# Mutating a minibinder against a Larsenimonas NTF2 family protein

The target is a nuclear transport factor 2 (NTF2) family protein from Larsenimonas.

Target sequence: MTSMTEFQAWLDAFTTHWINGDSPGLAALFSEDVHCYLTPFDPPLIGREDVTSYWLDTVWSRASSAQFNAQAITFERNDLHALGYARWRASLLLHPNETHIDMDGVLLAQFNDAGECMAYRQWWHQHQSAAPHWTDEPI

Starting binder sequence: SEKERLIKEARQEMLAKKAELKRQIAEVEARDGKSPAGKAELQSLYDQLARVQRAYAYFLASV

Backbone model:
């Protein structure tokens, strides 16, 4: 991972694999021992298999309709780290009650030399809505 | 070590709980997935499924 363009390609691949429920594709984006901090208050999920199964089992399998977008804000590469910040947004219709949830947040991803995400953090607001409140506005 | 044994057992328990919850979800969906009672049951099962890996993460942080 060496550029903002490569970071955006990683985000697009994540989006594609998640939307399609492609477990091998999603897992390949992470290091074997990735630390995923879904919230700032809980311990991380650890391991590419456990992280990808979490997203597929608890979000993808519940979504009867889903939109997701992630846009890179910044990317920093030096001798010590490769670090990307992105805005992400989701609009979900959740089974079984068909609840509309809109989410808008930021993520932080750190990459190893192989271009795999080794540490992942996210923060967001969410809102239950009567109708989707998604726009493709840039940051 | 004792710590490694406890972690291995806890992970196996976590995986078994996920598998059982997925089986129950599929069963309720097939039997009664669209009624108000079935939807309430599914919502409870999905909430439990979301918490299983979190419980394991808390265990790991405690050892």
């Amino acid at each position: 991972m060496t550029s903002m363009t490569e970071f955006q390609a990683w985000l697009d691949a994540f989006t594609t694999h998640w939307i399609n429920g492609d477990s091998p594709g999603l897992a390949a984006l992470f290091s074997e021992d990735v630390h995923c901090y879904l919230t700032p208050f809980d311990p991380p999920l650890i391991g590419r298999e456990d992280v990808t199964s979490y997203w597929l089992d608890t979000v993808w399998s519940r979504a009867s309709s889903a939109q997701f977008n992630a846009q890179a804000i910044t990317f920093e590469r030096n001798d010590l780290h490769a670090l990307g910040y992105a805005r992400w947004r989701a609009s979900l219709l959740l089974h079984p009650n068909e609840t509309h949830i809109d989410m808008d947040g930021v993520l932080l991803a750190q990459f190893n030399d192989a271009g795999e995400c080794m540490a992942y953090r996210q923060w967001w607001h969410q809102h239950q809505s009567a109708a989707p409140h998604w726009t493709d506005e840039p940051i | 070590s004792e710590k490694e044994r406890l972690i291995k057992e806890a992970r196996q328990e976590m995986l078994a709980k996920k598998a059982e919850l997925k089986r129950q979800i599929a069963e309720v969906e097939a039997r009664d997935g669209k009624s108000p009672a079935g939807k309430a049951e599914l919502q409870s099962l999905y909430d439990q499924l979301a918490r299983v890996q979190r419980a394991y993460a808390y265990f790991l942080a405690s050892v």

Every structure and every effect on binding described here comes from a computer model's assessment of the interface, not from measurement.

## Step 1: Q53→S

Q53→S, in the binder's second helix, is predicted to be advantageous. The glutamine hydrogen bonds to the backbone of target D50 and rests against target Y54; serine keeps only the Y54 contact. Elsewhere, binder Q43 loses its hydrogen bond to target N97, and binder Y46 loses contact with target H95. These losses do not explain the gain, though a smaller side chain may let the helix settle more comfortably. S53 is carried forward.

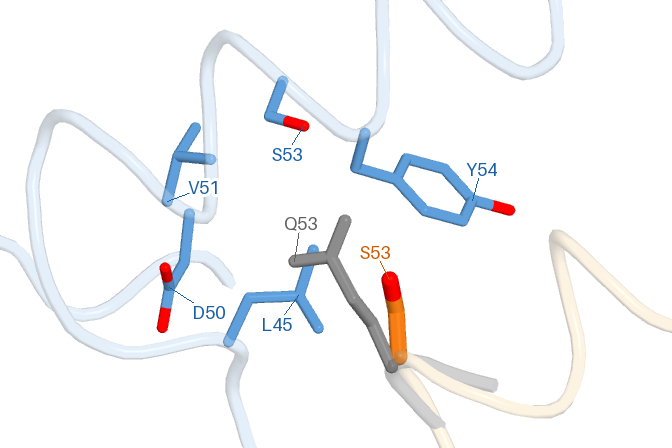
Q53→S beside target D50 and Y54, with the old side chain gray, the new one orange and target residues blue. In every panel, a dashed line is a polar contact in that particular model; the text follows the consensus of the predictions, so the two can differ.

## Step 2: R11→H/A50→P

With R11→H/A50→P, the design is predicted to bind better. In the first helix, histidine replaces arginine's salt bridge to target D50 with a hydrogen bond and close packing. In the second, proline keeps alanine's contact with target T58 and also reaches target Y54. Binder Y46 regains target H95, and binder D47 forms a salt bridge with target R62.

Proline often strains a helix, but its ring may suit this surface. Either mutation could account for the gain, and both are kept.

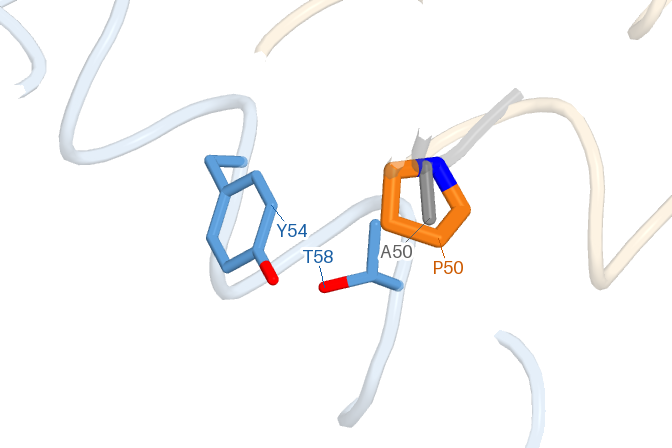
A50→P next to target Y54 and T58.

## Step 3: K22→F/A57→S

K22→F/A57→S is predicted to be very damaging, and the model cannot place the binder reliably. Phenylalanine cannot reproduce the salt bridge from binder K22 to target D57, while serine puts a hydroxyl where alanine lay against target P43. Either mismatch could be responsible, and the pair is dropped.

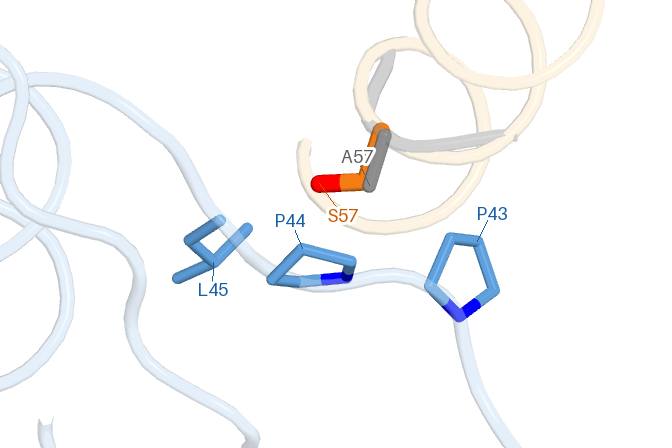
A57→S near target P43, P44 and L45, with the variant overlaid on the earlier design's pose.

## Step 4: L21→I/K22→R/E29→D/V63→L

The combination L21→I/K22→R/E29→D/V63→L is computed to be favorable. Arginine at binder position 22 preserves the salt bridge to target D57 and adds a hydrogen bond to target S53, as its broad, charged tip can serve two partners. The shorter aspartate at 29 gives up a hydrogen bond to target H95 and only grazes it. Binder positions 21 and 63 have no lasting target contact before or after, while binder Y58 gains a hydrogen bond to the backbone of target F41.

Arginine is a plausible contributor, but it is not tested alone. All four mutations join the best design so far.

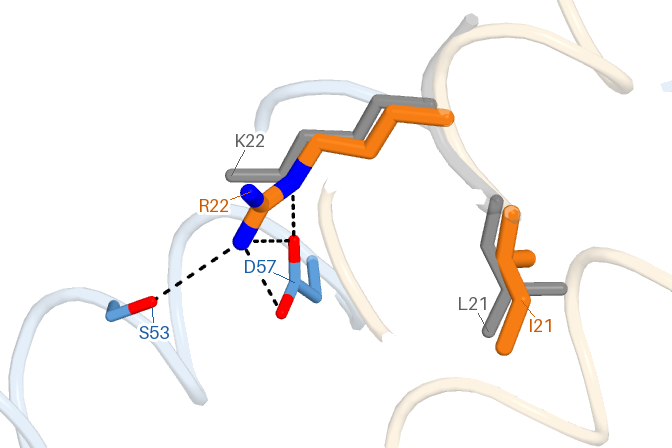
K22→R and L21→I, shown with target S53 and D57.

## Step 5: Q43→H/R54→A/Y58→N/L60→I

Q43→H/R54→A/Y58→N/L60→I, all in the second helix, is predicted to be very harmful and leaves no trustworthy bound structure. In the best design so far, binder Q43 hydrogen bonds to target R62, binder R54 lies against target D42, and binder L60 brushes target I46. Binder Y58 may have the most to lose: it hydrogen bonds to target F41 and D42 while covering target P43, a span asparagine is probably too short to match.

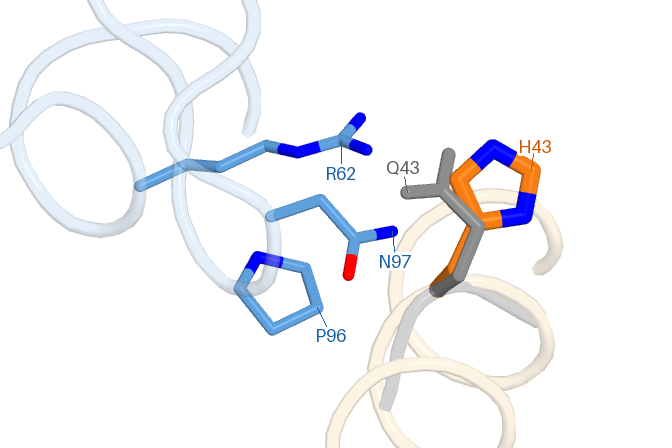
Q43→H near target R62, P96 and N97, superimposed on the earlier design's pose.

## Step 6: P50→A/R54→M

P50→A/R54→M is predicted to be tolerated, with essentially no change. Alanine only skims target Y54 and T58, while methionine lies against target D42 as arginine did. Binder D29 gains a hydrogen bond to target H95, but binder Y46 and Y58 lose their bonds to the target backbone, and binder D47 loses its salt bridge.

Unless the two effects cancel, neither the proline nor the charge at 54 seems essential. With no gain, the best design so far keeps P50 and R54.

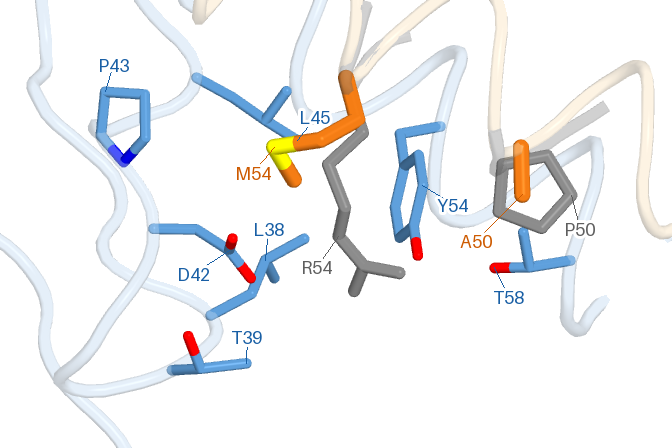
R54→M and P50→A, with target residues including D42, Y54 and T58.

## Step 7: L42→P/Y58→N

L42→P/Y58→N is computed to be strongly unfavorable. Binder L42 normally nestles against target P96, and binder Y58 holds target F41 to P43, but the variant has no dependable placement. Proline may distort the second helix near one end while asparagine weakens its grip at the other.

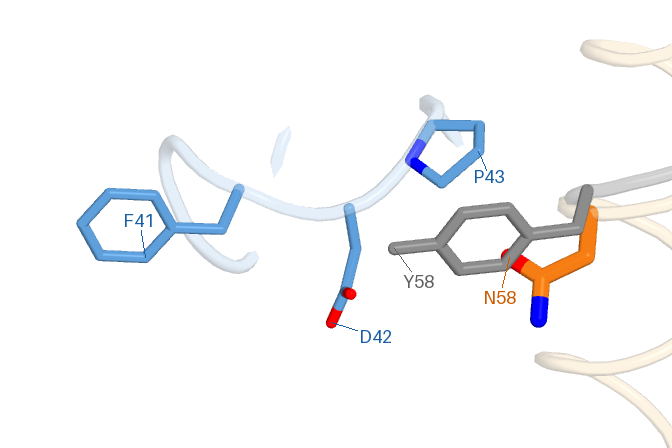
Y58→N beside target F41, D42 and P43.

## Step 8: M14→S/D29→L/K39→E/L49→I

A binder carrying M14→S/D29→L/K39→E/L49→I is predicted to bind far worse. Beforehand, binder M14 and D29 lightly touch target D50 and H95, respectively, while binder K39 leans on target P96 and binder L49 on target D57. The new complex is too uncertain to interpret, so the charge reversal at 39 cannot be separated from the changes in size, shape and polarity elsewhere.

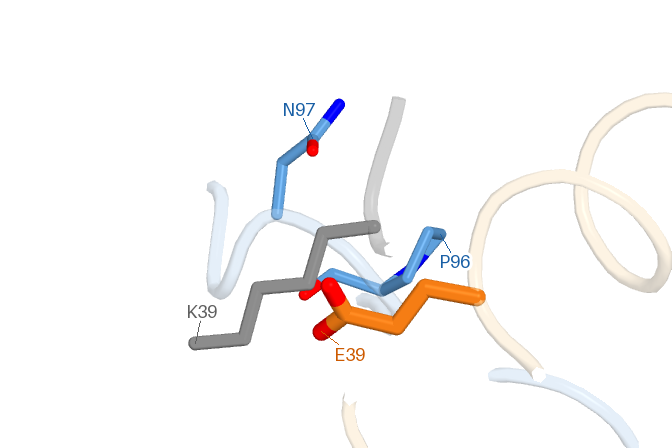
K39→E beside target P96 and N97.

## Step 9: Q43→M/Y46→F/L49→F/A57→V

Q43→M/Y46→F/L49→F/A57→V is predicted to be severely damaging, with no clear binding arrangement. The first two mutations remove the groups that hydrogen bond to target R62 and the backbone of target S61. The others add bulk against target D57 and P43. A greasier second helix may thus sacrifice polar contacts while crowding places that already fit.

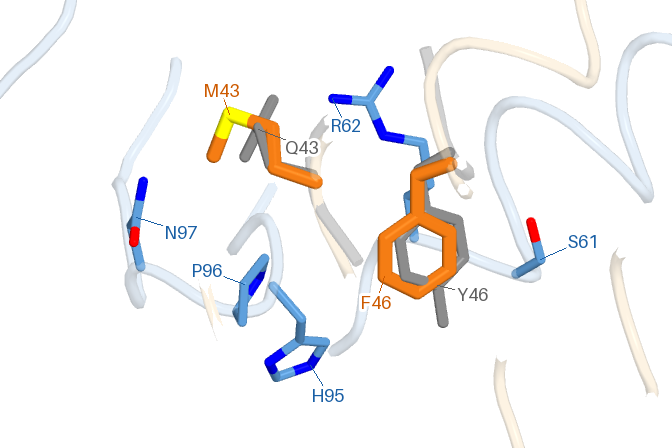
Y46→F and Q43→M among target S61, R62, H95, P96 and N97.

## Step 10: Y46→F/L49→M/A57→L/Y58→A

Together, Y46→F/L49→M/A57→L/Y58→A are predicted to be highly harmful, and the binder's position becomes uncertain. Binder position 46 loses the hydroxyl that reached target S61, and position 58 loses the whole ring that covered target D42 and P43. Methionine alters the side chain facing target D57, and leucine needs more room beside target P43. Changing both tyrosines is a likely cause, though not an isolated one.

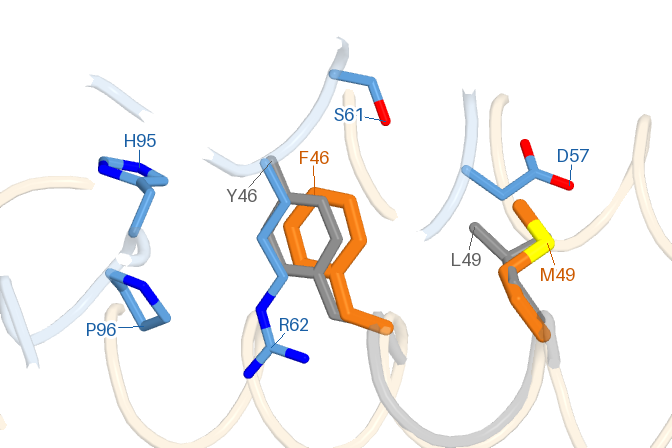
Y46→F and L49→M near target D57, S61 and R62, laid over the earlier design's pose.

## Step 11: L60→Q

The single mutation L60→Q is computed to be unfavorable. Both side chains, near the end of the second helix, make only glancing contact with target I46, so the contacts do not explain the result. A nonpolar residue may better suit that neighbor or the binder's own fold. Leucine stays.

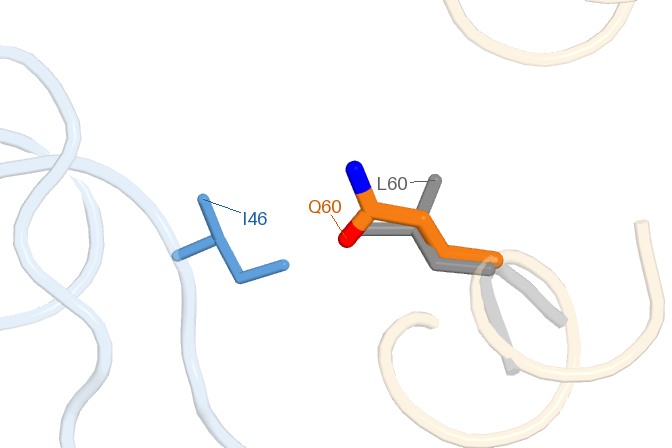
L60→Q next to target I46.

## Step 12: H11→Y/K18→H/R54→K/Y56→L

With H11→Y/K18→H/R54→K/Y56→L, the design is predicted to bind much worse, and no reliable complex emerges. Binder H11 and Y56 previously met target D50, the latter only lightly, and binder R54 met target D42. Binder K18 made a hydrogen bond to target S53 and a salt bridge to target D57. Histidine, shorter and mostly uncharged, is probably a poor substitute there, although the other mutations may contribute.

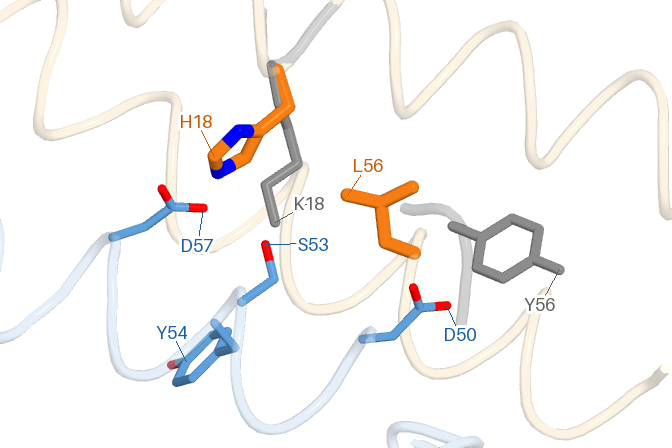
K18→H and Y56→L near target D50, S53, Y54 and D57, overlaid on the earlier design's pose.

## Step 13: K18→A

K18→A on its own is predicted to be very damaging. Alanine can form neither the hydrogen bond to target S53 nor the salt bridge to target D57, and the model no longer settles on a placement. Because nothing else is mutated, the loss traces to this position. Binder R22 reaches the same two target residues but apparently cannot stand in for the lysine.

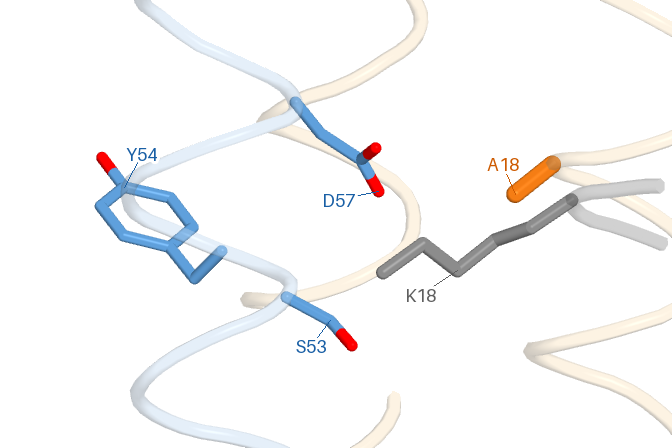
K18→A facing target S53, Y54 and D57.

## Step 14: D29→H/Y46→Q/R54→K/Y56→K

D29→H/Y46→Q/R54→K/Y56→K is predicted to be harmful. The lysines at 54 and 56 add salt bridges to target D42 and D50, respectively, and binder H11 picks up target E49 while packing less on target D50. However, glutamine at 46 retains only target R62, giving up target S61, H95 and P96, and histidine at 29 finds no stable partner. Binder R22 and Q43 also lose their hydrogen bonds to target S53 and R62.

The new salt bridges apparently fail to repay these losses, and the set is discarded.

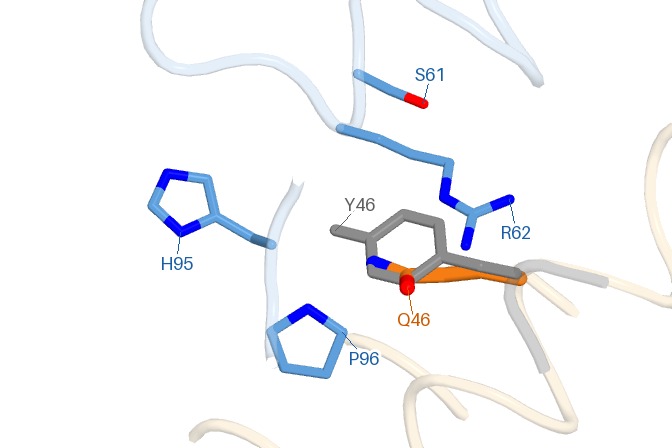
Y46→Q among target S61, R62, H95 and P96.

## Step 15: K18→A/L42→F

The pair K18→A/L42→F is computed to be highly unfavorable, with no credible bound arrangement. Removing the lysine's links to target S53 and D57 is enough for such a result in step 13, so this says little about phenylalanine beside target P96.

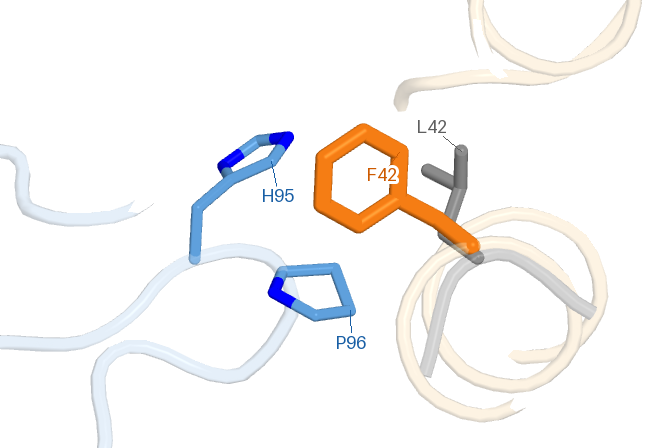
L42→F near target H95 and P96, superimposed on the earlier design's pose.

## Step 16: D29→Q/L42→F

The D29→Q/L42→F variant is predicted to bind worse. Phenylalanine keeps leucine's contact with target P96 and extends to target H95, while glutamine loses aspartate's faint contact with that histidine. Either mutation may carry the cost, but touching more of this target loop does not guarantee a better design.

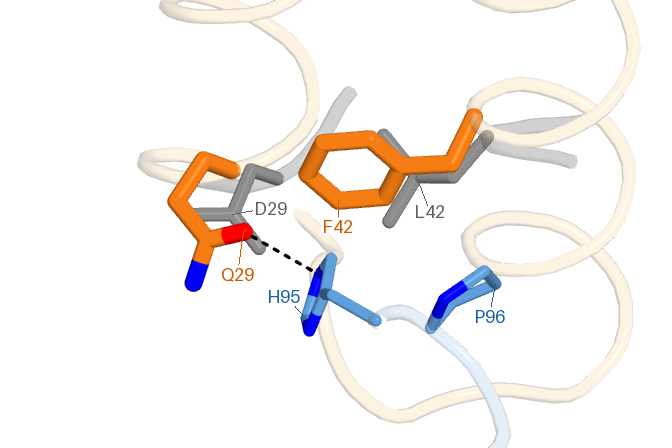
L42→F and D29→Q beside target H95 and P96.

## Step 17: R22→K/A57→I

R22→K/A57→I is predicted to be strongly damaging. Lysine keeps the salt bridge to target D57 but not the hydrogen bond to target S53, and isoleucine reaches target L45 as well as P43. Elsewhere, binder K18 and Y46 lose their hydrogen bonds to target S53 and S61, and binder R54 leaves target D42.

Since earlier designs accommodate lysine at 22, suspicion falls more on isoleucine, whose branched side chain may wedge the helix out of place.

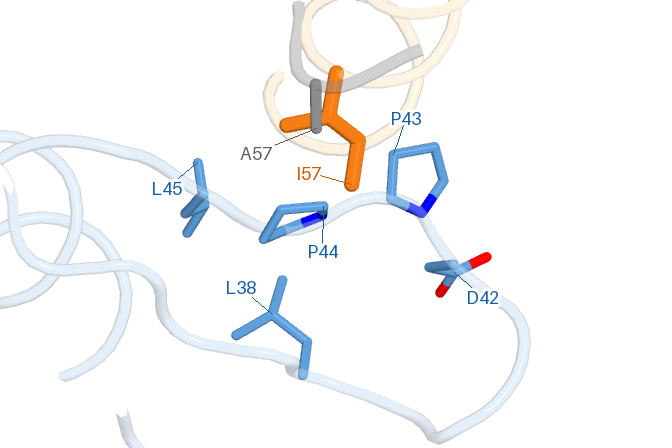
A57→I with target residues including D42, P43 and L45.

## Step 18: K39→V/L42→W

K39→V/L42→W is computed to be unfavorable. Both positions still meet target P96, tryptophan also spreads onto target R62 and H95, and binder Y46 gains packing with target S61. In exchange, binder Q43 and Y58 lose hydrogen bonds to target R62 and F41, and binder A57 parts from target P43. The large ring may shift the whole helix, which would fit step 16, although neither step isolates position 42.

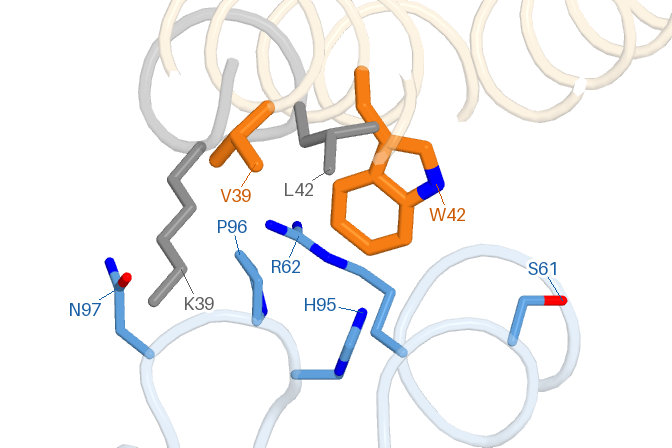
L42→W and K39→V near target R62, H95 and P96.

## Step 19: Y46→R

Y46→R is predicted to be very harmful, leaving the binder without a reliable position. Tyrosine hydrogen bonds to the backbone of target S61 and fits its ring against target R62, H95 and P96. Arginine lacks that ring and would bring a positive charge close to target R62, so lost packing and repulsion are both plausible causes. Tyrosine stays.

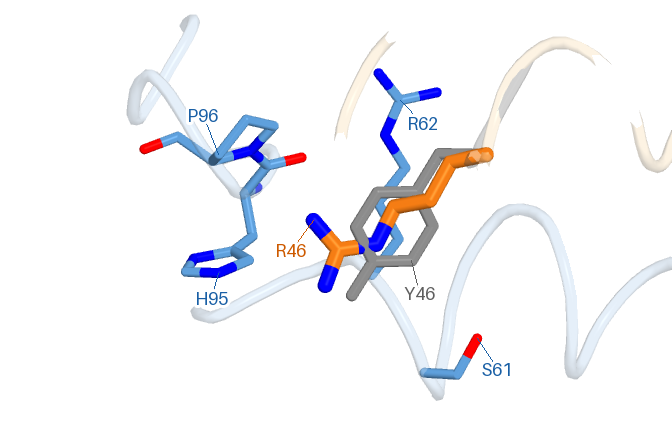
Y46→R among target S61, R62, H95 and P96, laid over the earlier design's pose.

## The final design

The best design overall is the one from step 4, carrying R11→H/L21→I/K22→R/E29→D/A50→P/Q53→S/V63→L. It is predicted to bind far better than the starting design, and its interface is modelled with confidence.

Final binder sequence: SEKERLIKEAHQEMLAKKAEIRRQIAEVDARDGKSPAGKAELQSLYDQLPRVSRAYAYFLASL

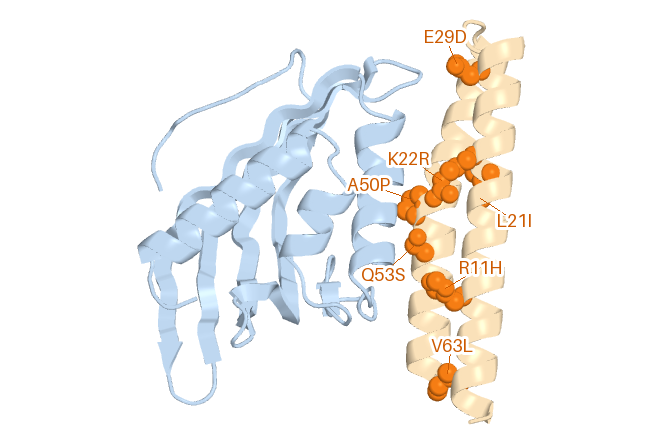
The final complex, with the target pale blue, the binder pale orange and side chains that differ from the start as orange spheres.

## What this target wants from a binder

On the binder's first helix, the predictions favor long, positive side chains facing target S53 and D57. Binder K18 has the clearest support, with R22 alongside it, while binder H11 supplies a hydrogen bond to target D50.

On the second helix, they favor two tyrosines that combine ring packing with hydrogen bonding. Binder Y46 engages target S61, R62, H95 and P96, and binder Y58 engages target F41, D42 and P43, though Y58 is only ever changed alongside other residues. Binder Q43 and D47 provide polar partners for target R62.

Around these contacts, modest size is preferred in the binder: serine at 53, leucine over glutamine at 60 and, on evidence from combined mutations, leucine at 42 and alanine at 57. Positions 50 and 54 appear more forgiving.

The predictions argue against removing the charge at binder position 18, replacing either of those tyrosines, or adding bulk at 42 or 57. They also disfavor extra packing or salt bridges that come at the expense of established contacts elsewhere.